Editing a minibinder against a nuclear transport factor 2 family protein

The surface covered by this binder spans several helices and neighbouring strands of a nuclear transport factor 2 family protein from Flavobacteriaceae. It is rich in methionines and aromatic side chains, with polar and charged residues scattered among them. The binder was a 64-residue miniprotein with two helices joined by a loop.

Target sequence: MKKITFLLFIFCATHVFSQNMETLKKEAMRDAQAACNATLKEDFKTLLTFTHPNILKAAGGAEIMEEYLKSTFNQMKADGFAYEVAETKAVSDVVKEQNEYRCYVENYNVMRMKDKRITSTSYMLGMYDEKAKKWTFVEAKEMKSSGSIIAYFPDFKTSLEIPENTMKMEDIKE

Starting binder sequence: ERDRKDEIEELLEIFEKFFKRMDERERERFKKISNPQREVRRLLVGFHFKRIYDRLQEELKEME

Predicted complex (target, then binder):
Amino acid sequence: MKKITFLLFIFCATHVFSQNMETLKKEAMRDAQAACNATLKEDFKTLLTFTHPNILKAAGGAEIMEEYLKSTFNQMKADGFAYEVAETKAVSDVVKEQNEYRCYVENYNVMRMKDKRITSTSYMLGMYDEKAKKWTFVEAKEMKSSGSIIAYFPDFKTSLEIPENTMKMEDIKE
Amino acid sequence: ERDRKDEIEELLEIFEKFFKRMDERERERFKKISNPQREVRRLLVGFHFKRIYDRLQEELKEME
């Protein structure tokens, strides 16, 4: 094998791998923002298409969860809740762990609860669904060892260093 | 000027009443639903409400 041919093969393979990871990262941004938009629109059917199948099954299915989310949001709105902003601000680099593409996403949220504005930065763990060819998301805090959801992901381990959520509460200004 | 502790306790009470009504509604509507399923449902909603509740509880503990 000629050295020039071998070097070109290595370069091409590396370039293709890098393009695949960038595509996955762009899709994670797209899918996370779509989940945020669905939440703002109270389109819970769409929101649940970005929820991991193990979680949907554990919750009793997407139809039951859609009705539960509708009822829950309506009750909170009656108590003075409003969801004002939901944006995906950033996506980590994509890693492959346990034969699964993963990342975390940073979401920016602004909510109103009566006379308070609640601004938060929260982190979702993204897991790529090869069957659906889209990302699904889980609250990153709940994938830590004490979370109830971790029981539905046996032997889950990640090297992702996911930041802690933050929250700020302010009085609403005139 | 309101005491920040009073503000946090007021919000906590709203969330606690909310979660209690959720649990009661689930028991009445779906008497065969297991506790793990209810916990998963509450945690999925916690993407919006439980996160706020947990942070408020942590802030209250830091004041003590």
């Amino acid at each position: 094998m000629k050295k020039i041919t071998f070097l070109l093969f290595i370069f091409c393979a590396t370039h293709v791998f890098s393009q695949n990871m960038e595509t996955l990262k762009k899709e994670a941004m797209r899918d996370a923002q779509a989940a945020c938009n669905a939440t703002l629109k109270e389109d819970f059917k769409t929101l649940l298409t970005f929820t991991h199948p193990n979680i949907l099954k554990a919750a009793g299915g997407a139809e039951i969860m859609e009705e539960y989310l509708k009822s829950t949001f309506n009750q909170m709105k009656a108590d003075g809740f409003a969801y004002e902003v939901a944006e995906t601000k950033a996506v980590s680099d994509v890693v492959k762990e346990q034969n699964e593409y993963r990342c975390y996403v940073e979401n920016y949220n602004v909510m109103r609860m009566k006379d308070k504005r609640i601004t938060s930065t929260s982190y979702m763990l993204g897991m790529y669904d090869e069957k659906a060819k889209k990302w699904t998301f889980v609250e990153a805090k709940e994938m830590k060892s004490s979370g109830s959801i971790i029981a539905y992901f046996p032997d889950f381990k990640t090297s992702l260093e996911i930041p802690e959520n933050t929250m700020k509460m302010e009085d609403i200004k005139e | 000027e309101r005491d920040r502790k009073d503000e946090i306790e007021e919000l906590l009470e709203i969330f606690e009443k909310f979660f209690k009504r959720m649990d009661e509604r689930e028991r009445e509507r779906f008497k065969k639903i297991s506790n793990p399923q209810r916990e998963v449902r509450r945690l999925l909603v916690g993407f919006h409400f439980k996160r706020i509740y947990d942070r408020l509880q942590e802030e209250l503990k830091e004041m003590e």

Every structure and every effect on binding described here was predicted by computation, not measured. Each trial edited the current lead, meaning the best design up to that point, and was compared with it. Edits always refer to binder residues.

Trial 1 made L43N/F49Y in the second helix and was predicted to improve binding. The starting design could not be placed reliably on the target, so there were no earlier contacts to compare. In the edited design, N43 hydrogen-bonded to target E142 and S148, while Y49 lay against target M76 and F81. An amide suits polar partners and an aromatic ring suits greasy ones, so either edit may have helped. Both were kept.

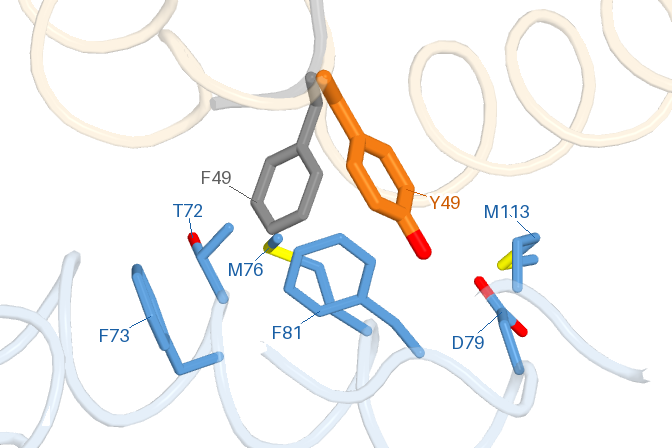
F49Y with target T72, F73, M76, D79, F81 and M113; in the close-ups, the old side chain is gray, the new one orange and the target's residues blue. Throughout, dashed lines are the polar contacts of just the one model drawn; the text follows the consensus of the predictions, so the two can differ.

Trial 2 combined F30Y in the loop with R55W in the second helix, and the result was expected to be a stronger binder. F30 had rested on target Y68, whereas Y30 only grazed target I64 and E67. R55 had met target M167, and W55 extended that contact to K168 and M169. The broad indole probably covered this strand better, although its effect was not tested alone. This design became the current lead.

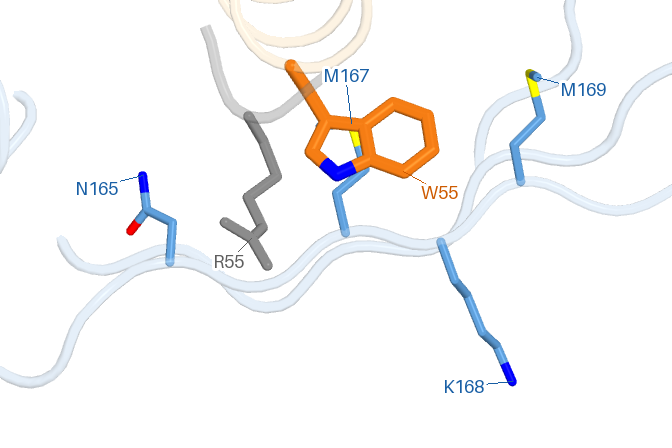
R55W beside target N165, M167, K168 and M169.

In trial 3, R21G/L56K was predicted to impair binding. In the first helix, R21 had leaned on target Q75, and glycine made no lasting contact. In the second, K56 still reached target M169, as leucine had. Glycine tends to destabilize a helix, and lysine brings a charge beside a nonpolar partner, so either could have been costly. Neither was kept.

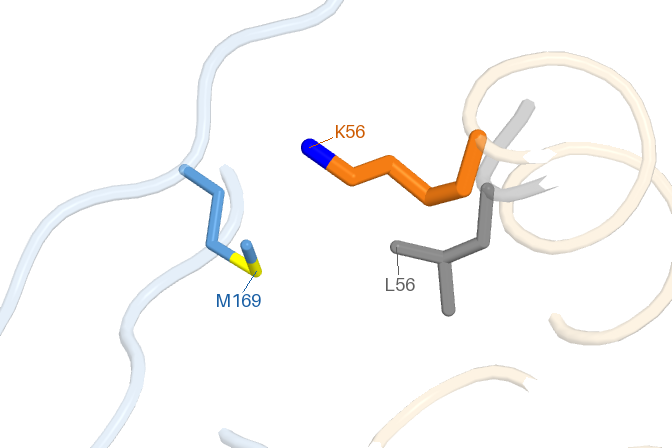
L56K next to target M169.

Trial 4, L11M/Q37H, left predicted binding about the same. In the first helix, M11 retained the leucine's contact with target M169 and added M113. In the second, H37 stayed against target A59 and G60, as glutamine had, and also hydrogen-bonded to the backbone of target A58. The added contacts brought no clear benefit, and the current lead stood.

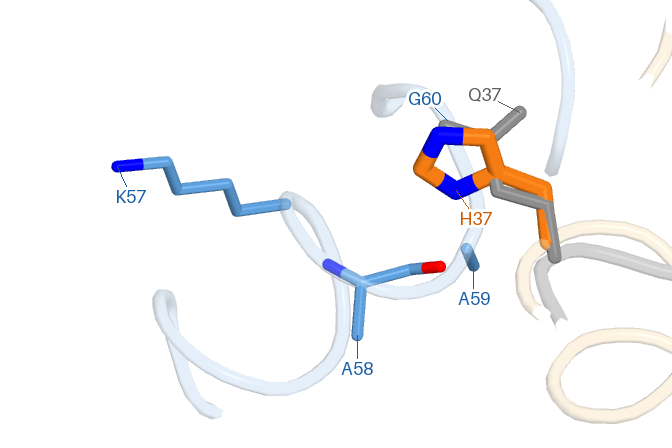
Q37H beside target K57, A58, A59 and G60.

Trial 5 tested F47L alone, with essentially no change in predicted binding. Neither side chain at this second-helix position engaged the target steadily, which probably explains the indifference. A salt bridge appeared between binder R21 and target D79 without evident gain. The edit was set aside.

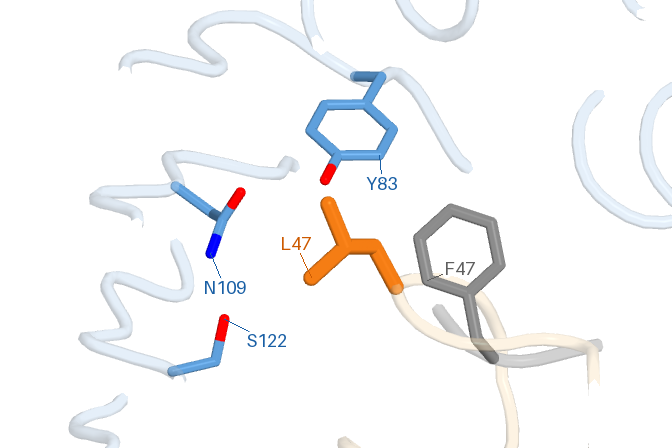
F47L, with the old binder laid onto the new pose, near target Y83, N109 and S122.

With G46Q, the design in trial 6 was expected to be a stronger binder. Glycine had offered the target no stable contact, while glutamine reached from the second helix to hydrogen-bond with target Y68. That bond, the better helix-forming tendency of glutamine, or both may account for the gain. Elsewhere, binder R21 paired with target D79, and binder H48 left target F73. G46Q was carried forward.

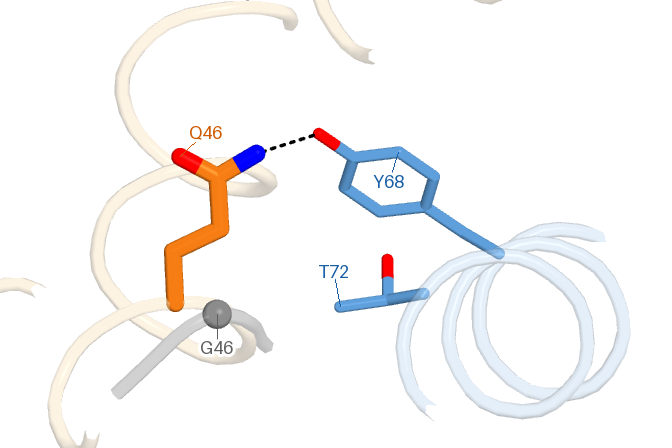
G46Q with target Y68 and T72.

Trial 7 introduced M22G in the first helix and was predicted to impair binding. Methionine had stretched across target S71, T72 and Q75. Glycine held none of these, and binder R21 also slipped off Q75. Lost packing and a more flexible helix were both plausible causes, and the current lead kept M22.

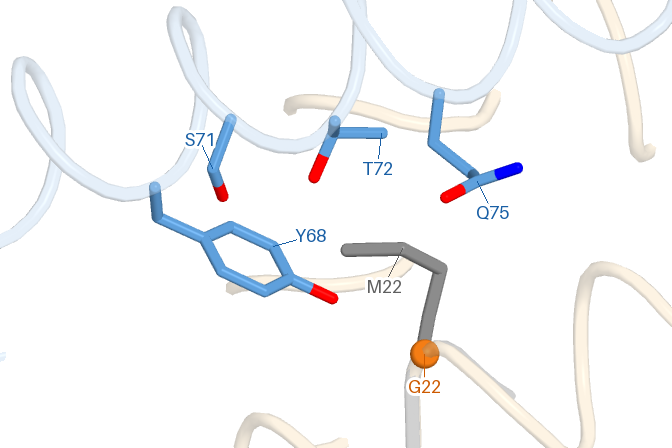
M22G opposite target Y68, S71, T72 and Q75.

In trial 8, F15L/L44V was predicted to improve binding. In the first helix, F15 had only brushed target M113, but L15 settled against both F81 and M113. In the second, V44 preserved the leucine's contacts with target I55 and M65 and added I149. Binder F47 also came to rest on target E139. Smaller hydrophobic side chains may have let the helices seat more closely, though the credit cannot be divided between them. Both entered the current lead.

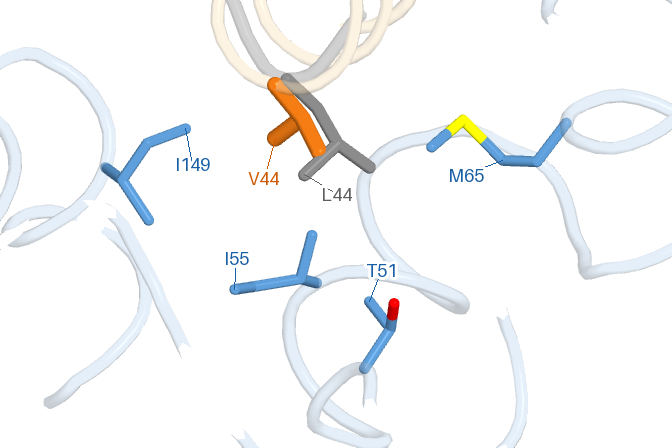
L44V among target T51, I55, M65 and I149.

Trial 9 placed R21V/M22F in the first helix, giving a design expected to be a much weaker binder. Valine lost the salt bridge from R21 to target D79. M22 had by now covered target Y68, S71, T72 and Q75, but phenylalanine met only Y68, and binder Q46 lost its hydrogen bond to that tyrosine. A rigid ring may follow this helical surface less well than a flexible chain, although the lost charge could also have mattered. The pair was discarded.

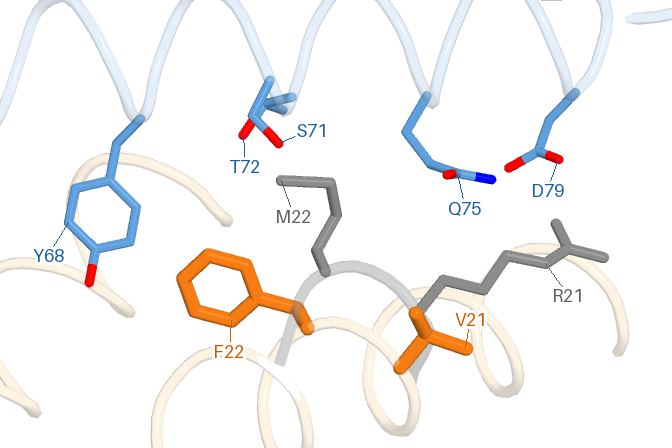
M22F and R21V with target Y68, S71, T72, Q75 and D79.

Trial 10 made M63V near the end of the second helix and was predicted to improve binding. Neither residue had a persistent target contact, so local interactions did not explain the result. Farther along the interface, binder H48 exchanged contact with target M111 for hydrogen bonds to Y83 and S120, and binder R51 moved against target E139. These changes may have contributed, but their link to the edit was unclear. M63V was retained.

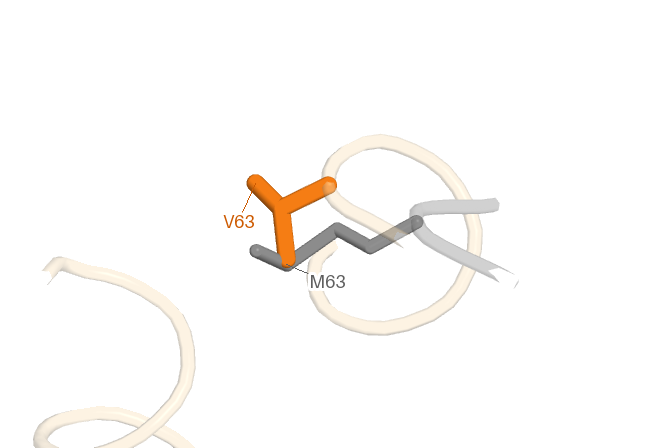
M63V, with no target residue close enough to be drawn.

In trial 11, K17R/V40R was predicted to impair binding severely. Position 17, in the first helix, had no regular partner before or after. In the second helix, V40 had nestled among target A58, A59, I149 and Y152, and arginine kept only Y152. Nearby, binder N43 lost its hydrogen bond to target S148. A long, charged side chain in a compact hydrophobic site was the likelier problem, and both edits were dropped.

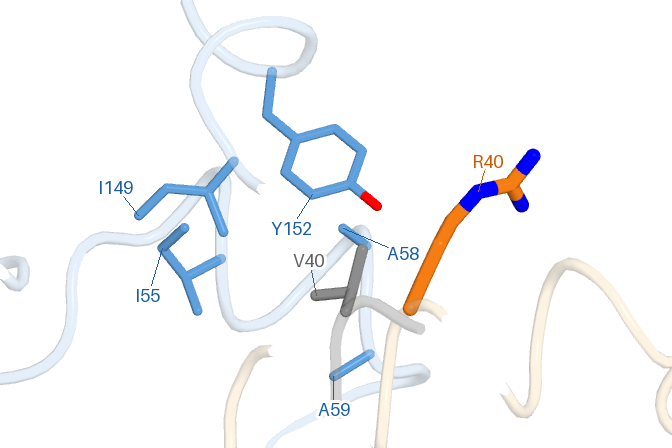
V40R among target I55, A58, A59, I149 and Y152.

The Y30D/Y49V design of trial 12 was expected to be a weaker binder. Y30 had hydrogen-bonded to target E67. Aspartate lost that bond and may have been repelled by the glutamate, whose salt bridge with binder R29 also disappeared. Y49 had touched target M76 and M111, whereas the shorter valine reached only M76. Either loss could have mattered, and the current lead kept both tyrosines.

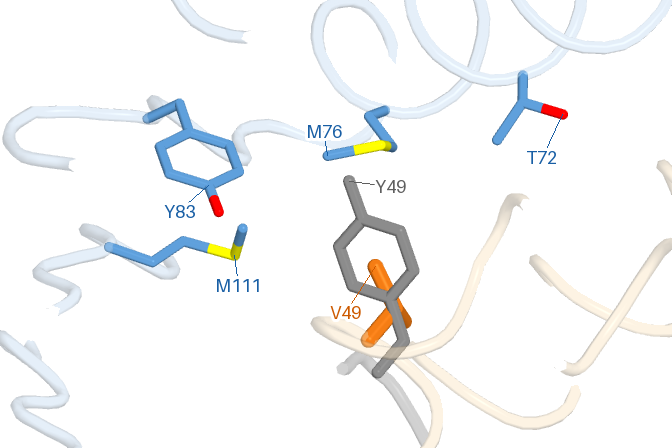
Y49V with target T72, M76, Y83 and M111.

Trial 13 paired F18G with H48F and was predicted to impair binding greatly. In the first helix, F18 had pressed against target Q75 and M76, while glycine only skimmed Q75 and D79. H48 had hydrogen-bonded to target Y83 and S120 and lain against Y83 and N109. Phenylalanine, which lacks the ring nitrogens needed for those bonds, touched target M111 instead. Packing and polar contacts were lost together, so their costs could not be separated. Neither edit was adopted.

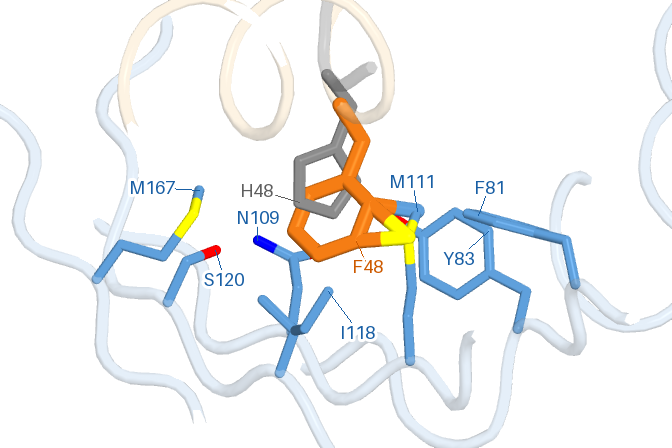
H48F amid target F81, Y83, N109, M111, I118, S120 and M167.

After M22G/R25Y in the first helix, the design in trial 14 was expected to be a far weaker binder. The broad contact made by M22 shrank to a faint touch on target Y68 and Q75. R25 had hydrogen-bonded to target Q75, while tyrosine lay on Y68 and S71 instead. The new ring evidently did not make up for the missing methionine, and the current lead was unchanged.

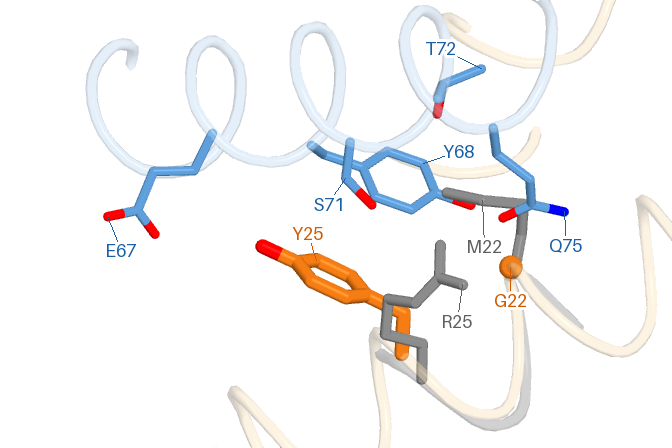
M22G and R25Y with target E67, Y68, S71, T72 and Q75.

Trial 15, E26N/F47L, was predicted to impair binding. In the first helix, N26 touched target Y68 as glutamate had. F47 had rested on target M124 and E139, and leucine traded M124 for E142. Binder H48 also lost its hydrogen bond to target Y83. F47L had been neutral in trial 5, before the ring engaged the target, so its cost may have changed with its surroundings, or E26N may have been responsible. Both were left behind.

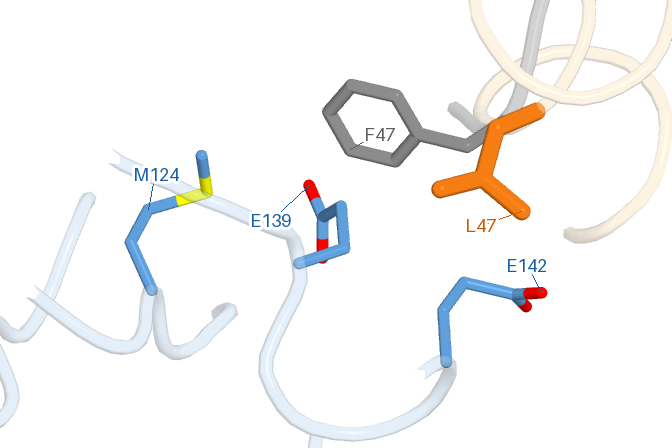
F47L beside target M124, E139 and E142.

Trial 16 put R41P/R51Q in the second helix, and a much weaker binder was expected. R41 had hydrogen-bonded to the backbone of target A59 and run alongside A59, I64, M65 and Y68; proline instead met A58, A59 and Y152. R51 had formed salt bridges with target E139 and E142, whereas neutral glutamine made only glancing contact with S122, N165 and M167. The whole binder shifted on the target. Helix distortion by proline and the loss of charge pairing were both plausible causes, and the edits were rejected.

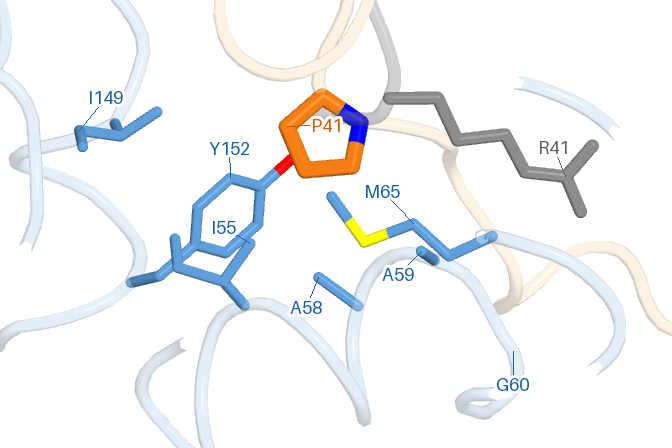
R41P near target I55, A58, A59, G60, M65, I149 and Y152.

In trial 17, M22D alone was predicted to impair binding. Aspartate stayed against target Y68 and hydrogen-bonded to it, but gave up the methionine's contacts with S71, T72 and Q75. Binder R25 also lost its bond to target Q75. The new polar interaction apparently could not replace the reach of a long nonpolar chain, so M22 remained.

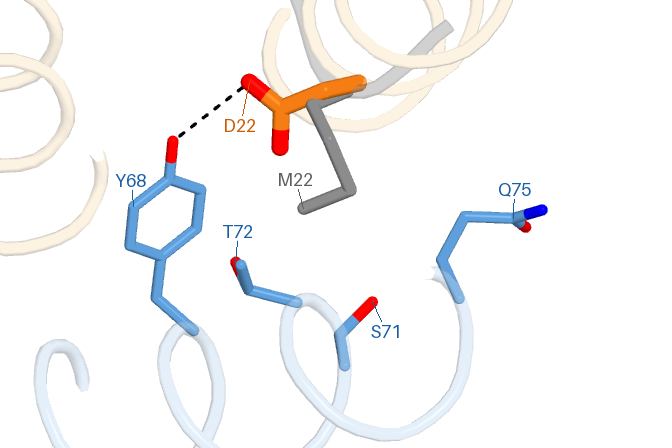
M22D opposite target Y68, S71, T72 and Q75.

Trial 18 combined M22G/H48F, and the design was expected to be a far weaker binder. Glycine again lost the methionine's hold on the target helix. F48 touched target N109 and M111 without the histidine's hydrogen bonds, and binder R51 lost its salt bridge to target E142. The drop was larger than for M22G alone, suggesting an added cost from H48F, although trial 7 had started from an earlier lead. The pair was not kept.

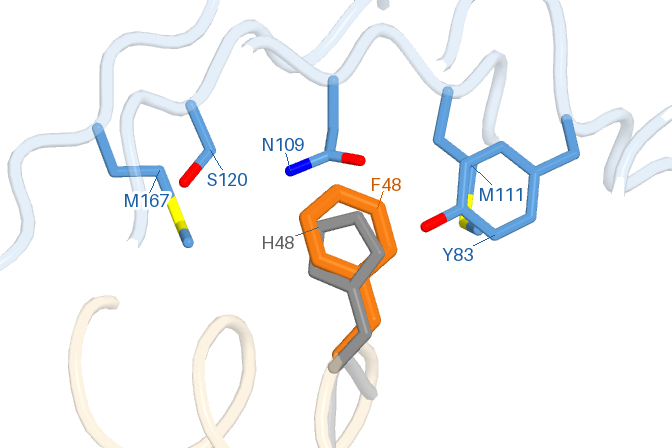
H48F with target Y83, N109, M111, S120 and M167.

The best design overall came from trial 10 and carried F15L/F30Y/L43N/L44V/G46Q/F49Y/R55W/M63V. It was expected to be a much stronger binder than the starting design, and its interface was predicted with confidence.

Final binder sequence: ERDRKDEIEELLEILEKFFKRMDERERERYKKISNPQREVRRNVVQFHYKRIYDWLQEELKEVE

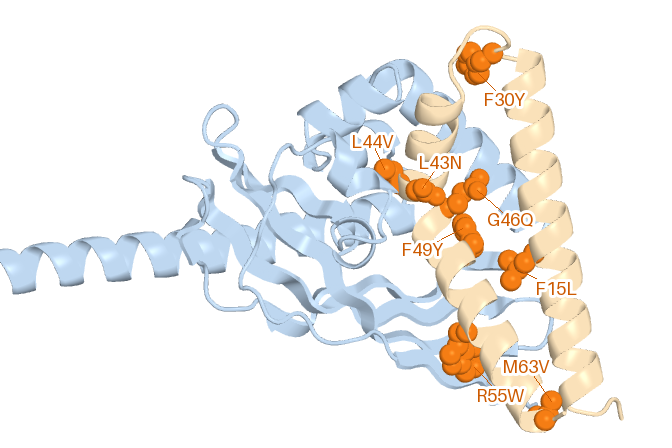
The whole final complex, with the target pale blue, the binder pale orange and the side chains that differ from the start as orange spheres.

Against this target, the predictions favored hydrophobic side chains sized to their sites. Binder V40, V44 and V45 covered the helical patch around target I55, A59, M65 and I149. Binder L15, F18 and Y49 covered the region around target M76, F81, M111 and M113, while binder W55 and L56 lay by target M169. The clearest single preference was for a long, flexible, nonpolar side chain at binder position 22, where glycine and aspartate each weakened predicted binding on their own.

Around that packing, the predictions favored matched polar partners: binder Q46 with target Y68, binder H48 with target Y83 and S120, binder N43 with target S148, and binder Y30 with target E67. Arginines suited binder position 41, by the backbone of target A59, and position 51, facing target E139 and E142. Of the retained edits, only G46Q and M63V were tested alone, and the benefit of M63V remained unexplained.

The predictions disfavored designs that put glycine or proline at contacting helix positions, charge at hydrophobic sites, an acid near target E67, or a purely nonpolar ring at binder position 48. Most of these warnings came from paired edits, so they apply more firmly to the combinations than to any one residue.